Scientist: The target is the bacterial co-chaperonin GroES: MKIRPIGKRVLIKLIKEEEKTASGIILPGAGDKDKPNMGEVIAVGTGEDMPNIKPGEKIIYSKYAGTEIKDGEEKYLVLNIEDVLAIID

The starting binder is an 81-residue minibinder: SPKARLRRFLLRAFANTFAVTLRRYRRAVRDGMDLDAARREYKQRFKDNLGILAFYGRARGVDLAEEKRQAVEAFERALHQ

Co-folded model of the target and the binder:
């Protein structure tokens, strides 16, 4: 199924952020408190004044933002563009 | 260096977040939101979003705790302009 956001919105797939030490060891117990607000852009809406954001880029987004959509076991989030805090090149 | 580049990137993200959050605050007040309620709400939103950015940096060896504190103080002043 292909989801196409409308207006000043983006569709992202959630990315699990893992915290690592300098030696690369993943710290136990960080999951719940350290839940990342990161996603990979899957589709970009057609709203006016959209930033230069493209499918395949990663973003950091606002706490508690967006509407979750499930497609099978895949989780997606539809975000207003104002909820995108940073675009990671 | 990669850490210096990340630091500059995240500080730019702080500034962009500041501008967007302040604009949303002004729009909310213009649209009739109680002034004191809007100030509390948008200060908290700004703090939370800077926390997310600061955490991203800290996980990658860039500590922005002081810069976050300074940015929150500046945002508080802007809410009372």
């Amino acid at each position: 199924m292909k989801i196409r956001p409308i207006g000043k919105r983006v569709l992202i797939k959630l990315i699990k952020e893992e915290e690592k030490t300098a030696s690369g060891i993943i710290l136990p117990g960080a999951g719940d408190k350290d839940k990342p607000n990161m996603g990979e852009v899957i589709a970009v809406g057609t709203g006016e004044d959209m930033p230069n954001i493209k499918p395949g880029e990663k973003i950091i987004y606002s706490k508690y933002a967006g509407t979750e959509i499930k497609d099978g076991e895949e989780k997606y989030l539809v975000l207003n563009i104002e909820d995108v805090l940073a675009i990671i090149d | 260096s990669p850490k210096a580049r990340l630091r500059r990137f995240l500080l730019r993200a702080f500034a962009n977040t500041f501008a967007v959050t302040l604009r949303r605050y002004r729009r909310a007040v213009r649209d009739g939101m109680d002034l004191d309620a809007a100030r509390r709400e948008y200060k908290q939103r700004f703090k939370d979003n800077l926390g997310i950015l600061a955490f991203y940096g800290r996980a990658r060896g860039v500590d922005l705790a002081e810069e976050k504190r300074q940015a929150v103080e500046a945002f508080e002043r802007a809410l009372h302009q």

Where do they meet?

Colleague: Two binder helices cover a nonpolar patch on the target's strands (Met38, Ile60, Leu85, Ala86, Ile87, Ile88), flanked by its Ser62–Lys63 loop and acidic Glu82 and Asp83. All structures and outcomes here are computed predictions, unverified by measurement. Mutated residues are the binder's, and the partners they touch are the target's.

Scientist: The first trial is R24P+F55T. Arg24 forms salt bridges with Glu82 and Asp83; Phe55 has no steady partner. Summarise the effect on binding.

Colleague: Predicted binding is reduced. Pro24 only grazes Glu82 and Thr55 stays unengaged, though binder Thr17 meets Leu85. Proline removes the charge pairing and probably strains the first helix.

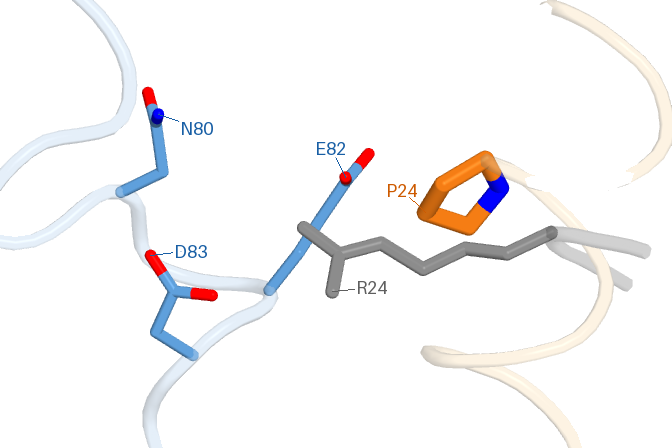
R24P near target Glu82 and Asp83, with the old side chain gray, the new orange and target residues blue. The close-ups each come from a single predicted structure, whose polar contacts are dashed; the text goes by what most predictions agree on, which may be fewer bonds.

Scientist: In the second helix, Asp48 touches Lys63, while Asn49 hydrogen-bonds to Ser62 and the Lys63 backbone and contacts Leu85. True or false: D48E+N49L strengthens binding.

Colleague: False; predicted binding is far weaker, with no reliable placement of the binder. Leucine's side chain cannot hydrogen-bond, a plausible cause, though Glu48 may contribute.

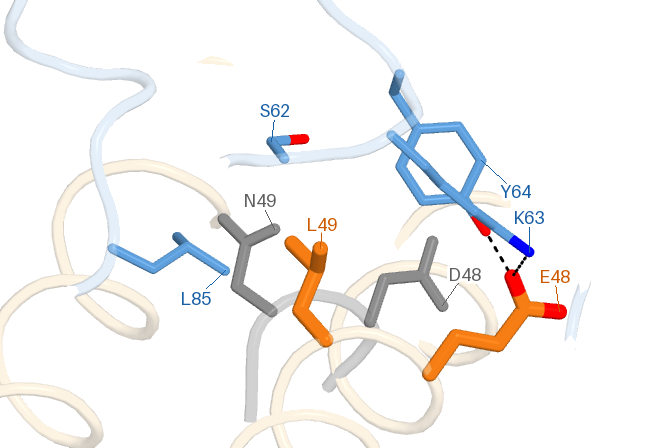
D48E+N49L near target Ser62, Lys63 and Leu85.

Scientist: V20M+R24Q replaces Val20, which rests against Glu82, and the salt-bridging Arg24. Does the binder become less sticky?

Colleague: No, it is modelled as about equally sticky. Met20 still touches Glu82, and Gln24 hydrogen-bonds to that residue's backbone, perhaps offsetting the lost salt bridges.

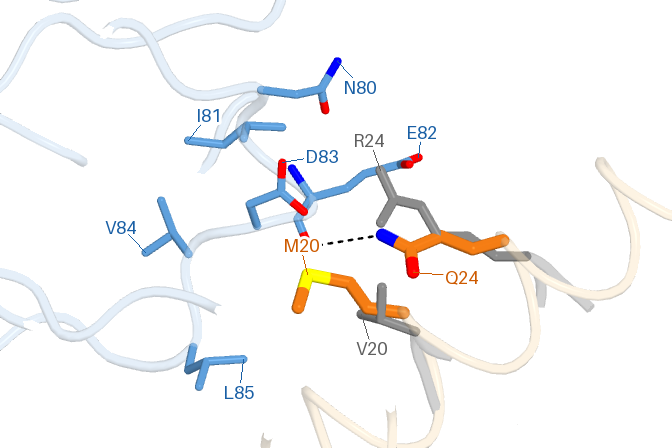
V20M+R24Q near target Glu82 and Asp83.

Scientist: D48N+A59E changes Asp48, against Lys63, and Ala59, which has no steady contact. Does it improve on the current lead?

Colleague: No, predicted binding is on a par. Neither new residue engages, and binder Asn49 loses its bond to the Lys63 backbone. That bond and the charge at 48 seem dispensable.

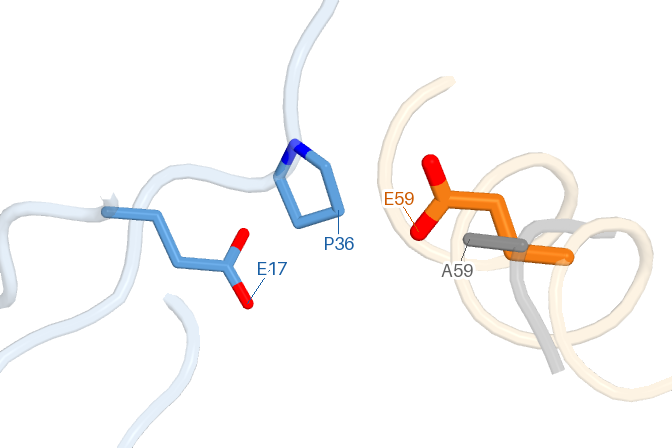
A59E near target Glu17 and Pro36.

Scientist: Leu53 sits against Ile60 and Leu85; Arg60 has no steady partner. Is L53I+R60H an upgrade or a downgrade?

Colleague: A predicted downgrade. Ile53 keeps only Leu85, and His60 stays unengaged. Binder Ile52 loses Leu85, while binder Phe55 gains Ile25. Branching nearer the backbone may fit this patch less well, although R60H could share responsibility.

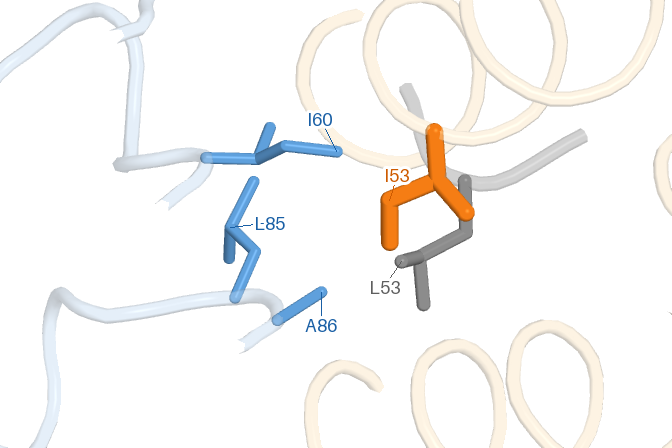
L53I near target Ile60 and Leu85.

Scientist: In the first helix, Phe9 lies on Ala86 and Ile87, and Arg27 pairs with Glu82. Summarise the effect of F9Y+R27N.

Colleague: Computed binding is about unaltered. Tyr9 keeps Ala86 and hydrogen-bonds to the Ile87 backbone. Asn27 makes no lasting contact, and binder Arg24 and Ile52 lose some packing. Gains and losses may cancel.

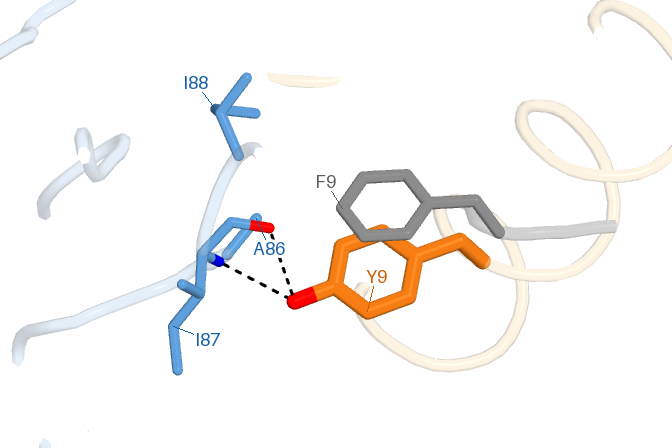
F9Y near target Ala86 and Ile87.

Scientist: R24Q+L53F alters Arg24, paired with Glu82 and Asp83, and Leu53, on Ile60 and Leu85. True or false: it strengthens binding.

Colleague: False; predicted binding drops sharply, and no dependable complex emerges. R24Q is tolerated alongside V20M, so suspicion falls on the phenylalanine, whose ring may be too bulky here.

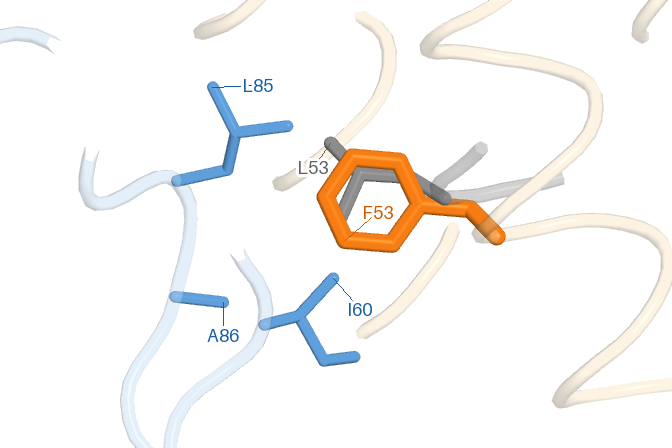
L53F near target Ile60, Leu85 and Ala86.

Scientist: R24Y+A59Y replaces the salt-bridging Arg24 and the unengaged Ala59. Is the binder less sticky?

Colleague: Yes, less sticky in the prediction. Tyr24 hydrogen-bonds to Glu82 and Asp83, Tyr59 meets Ile25, Ile26 and Leu27, and binder Ile52 loses Leu85. With so much gained, the contacts don't readily explain the decline.

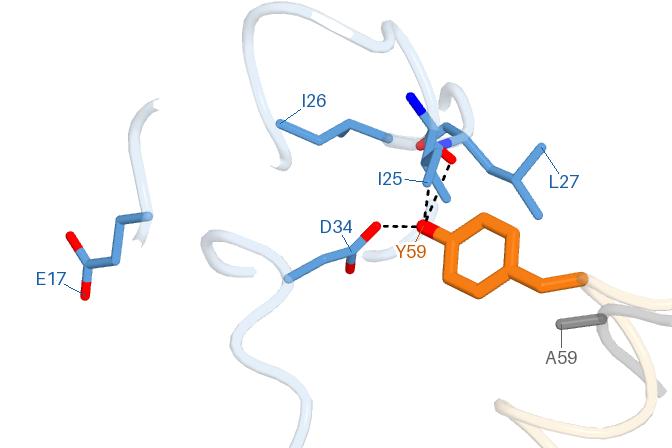
A59Y near target Ile25, Ile26 and Leu27.

Scientist: Tyr56 covers Met38, Ile60 and Ile88, while Ala59 is free. Does Y56W+A59Q improve on the current lead?

Colleague: No, modelled binding is comparable. Trp56 keeps the same partners, and Gln59 just brushes Glu19. The patch apparently accepts a larger ring without rewarding it.

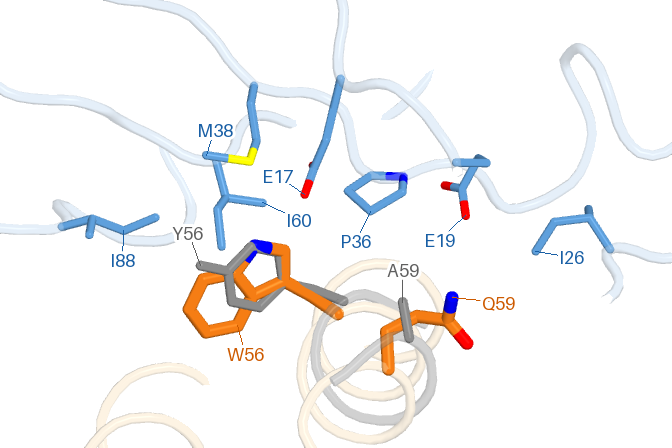
Y56W+A59Q near target Glu19, Met38, Ile60 and Ile88.

Scientist: R23N+Y56F changes Arg23, salt-bridged to Glu82, and Tyr56 on that nonpolar patch. Upgrade or downgrade?

Colleague: Neither; a predicted sideways move. Asn23 lets go of Glu82, and Phe56 retains the tyrosine's partners. The ring probably matters more than its hydroxyl, and binder Arg24 and Arg27 may suffice for Glu82.

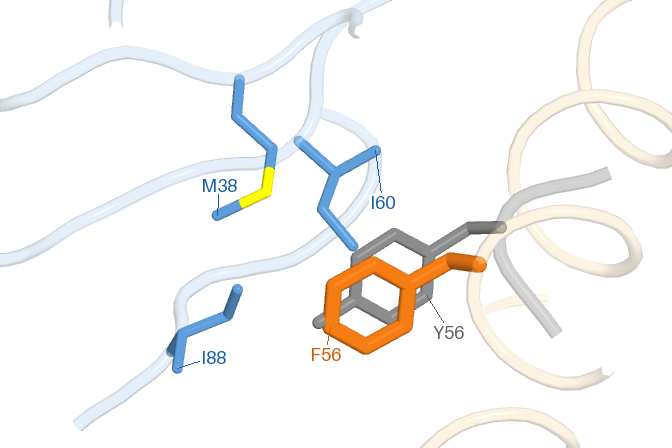
Y56F near target Met38, Ile60 and Ile88.

Scientist: F9E+L53R replaces Phe9, on Ala86 and Ile87, and Leu53, on Ile60 and Leu85. Summarise the effect.

Colleague: Predicted binding is greatly reduced, leaving the binder's position uncertain. Both mutations put charge against nonpolar surface, where shedding water is costly, so either could be responsible.

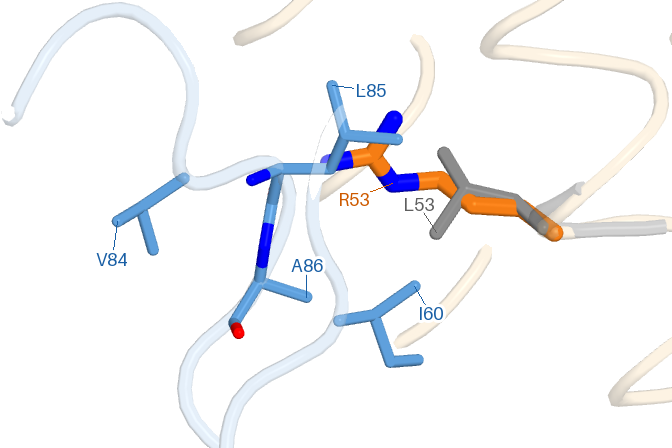
L53R laid onto the current lead's pose, near target Ile60 and Leu85.

Scientist: R24N+L53Y changes Arg24, by the acidic pair, and Leu53, on Ile60 and Leu85. True or false: it strengthens binding.

Colleague: False; computed binding is much weaker, without a trustworthy arrangement. Asn24 may contribute, but every variant replacing Leu53 has fared worse, suggesting a site particular about shape.

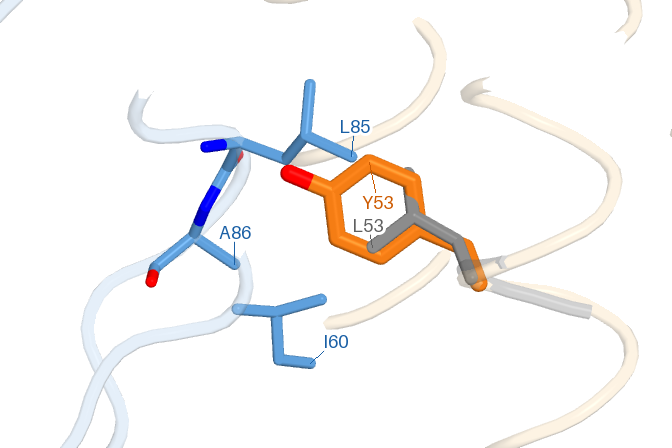
L53Y laid onto the current lead's pose, near target Ile60 and Leu85.

Scientist: Ile52 contacts Asn37, Ser62, Lys63 and Leu85; Ala59 has no steady partner. Does I52R+A59S make the binder less sticky?

Colleague: No, predicted stickiness is similar. Arg52 keeps those partners except Leu85 and hydrogen-bonds to the Pro36 and Tyr61 backbones. Ser59 stays free, and binder Phe9 loses Ile87. Accessible backbone presumably lets this site accommodate polar groups.

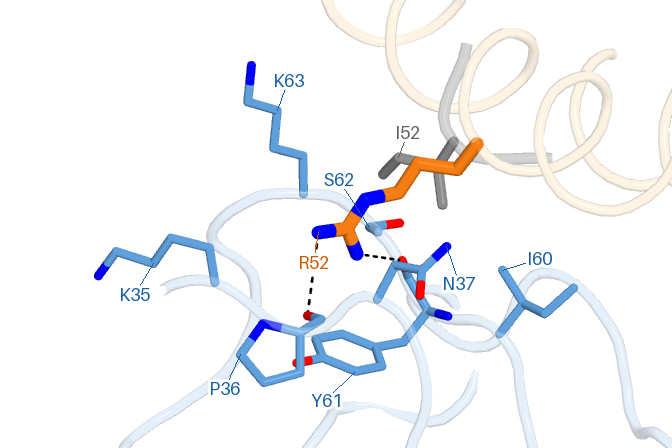
I52R near target Pro36, Asn37, Tyr61 and Lys63.

Scientist: N16R+I52Q changes Asn16, unengaged in the first helix, and Ile52, between the target's loops and Leu85. Does it improve on the current lead?

Colleague: Yes, predicted binding improves, and this becomes the current lead. Gln52 hydrogen-bonds to the Asn37 and Tyr61 backbones and contacts Pro36, Asn37 and Lys63. Arg16 only skims Val84 and Leu85. Binder Phe55 gains Lys35 and Pro36, while binder Asp48 leaves Lys63. A neutral amide, able to donate and accept hydrogen bonds, may suit these loops, but neither mutation is tested alone.

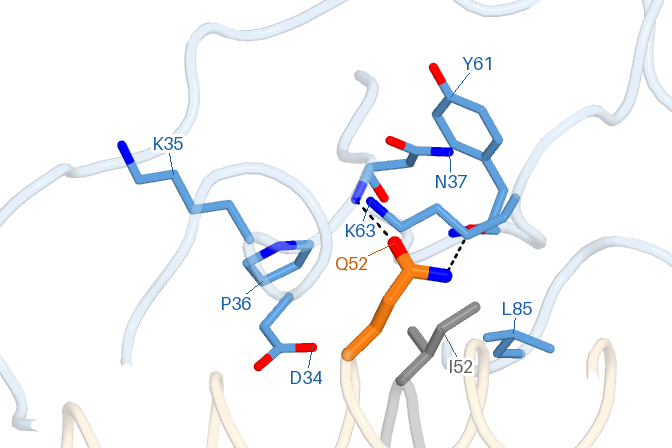
I52Q near target Pro36, Asn37, Tyr61 and Lys63.

Scientist: On that lead, Arg23 pairs with Glu82, and Arg24 with Glu82 and Asp83. Is R23Y+R24Y an upgrade or a downgrade?

Colleague: A computed downgrade. Tyr23 disengages and Tyr24 merely rests on Glu82, though binder Arg16 bonds to the Ile81 backbone. Each arginine is replaceable in some earlier variant, so losing both, or placing a ring at 24, may be the cost.

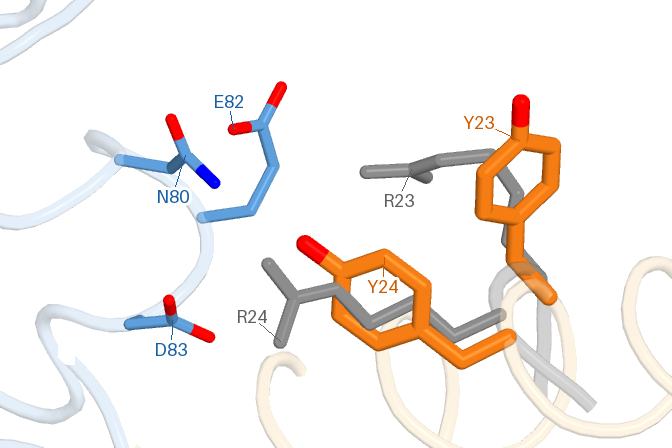
R23Y+R24Y near target Glu82 and Asp83.

Scientist: F9H+K47A replaces Phe9, on Ala86 and Ile87, and Lys47, which has no steady contact. Summarise the effect.

Colleague: Predicted binding is enhanced, so both mutations carry forward. His9 trades packing for a hydrogen bond to the Ile87 backbone, Ala47 stays unengaged, and binder Gln52 loses its packing against Asn37. Tyr9 makes a similar bond without a net gain, so that bond may not be the whole explanation. Histidine's smaller ring or alanine's preference for helices could help.

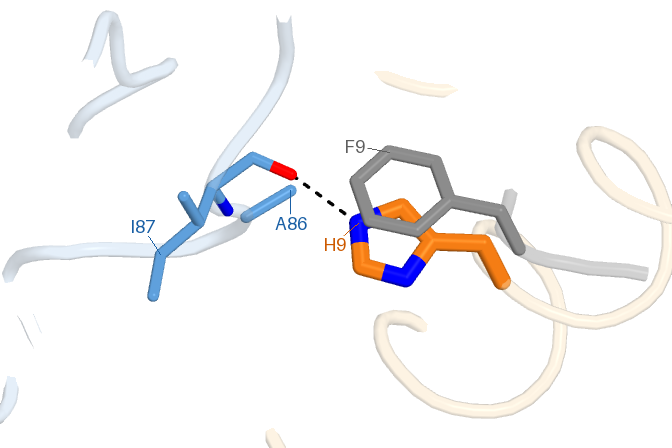
F9H near target Ala86 and Ile87.

Scientist: Which design is best overall?

Colleague: The one carrying F9H+N16R+K47A+I52Q, predicted to bind far better than the start, with a confidently modelled interface: SPKARLRRHLLRAFARTFAVTLRRYRRAVRDGMDLDAARREYKQRFADNLGQLAFYGRARGVDLAEEKRQAVEAFERALHQ

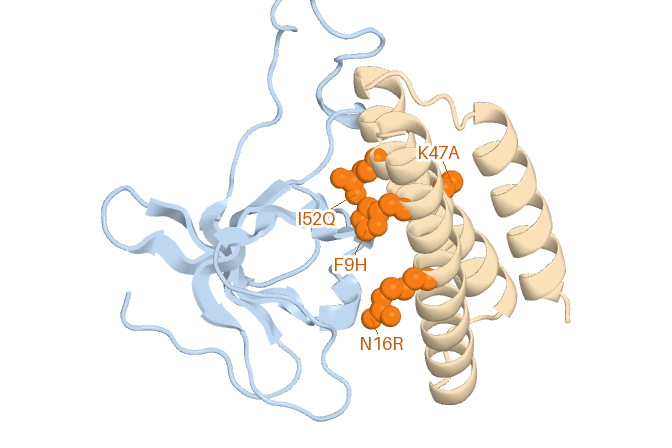
The final complex, target pale blue and binder pale orange, with side chains that differ from the start as orange spheres.

Scientist: What does this target want from a binder?

Colleague: The predictions favor a nonpolar centre with polar edges. Binder Leu53 fits target Ile60 and Leu85, and an aromatic ring at 56 covers Met38, Ile60 and Ile88. In the final design, binder Phe55 also lies along the target's Leu27, Ala30 and Asp34 to Pro36, binder Ala59 touches Leu27, and binder Arg60 pairs with Glu17.

Around that centre, they favor hydrogen bonds: binder Asn49 to Ser62, Gln52 to the Asn37 and Tyr61 backbones, and His9 to the Ile87 backbone. Arginines at 23 and 24 complement the target's Glu82 and Asp83, though either can be spared in some combinations.

They disfavor replacing Leu53, putting leucine at 49 or glutamate at 9, and using proline or tyrosine at 24. Because every trial pairs two mutations, these preferences remain inferences.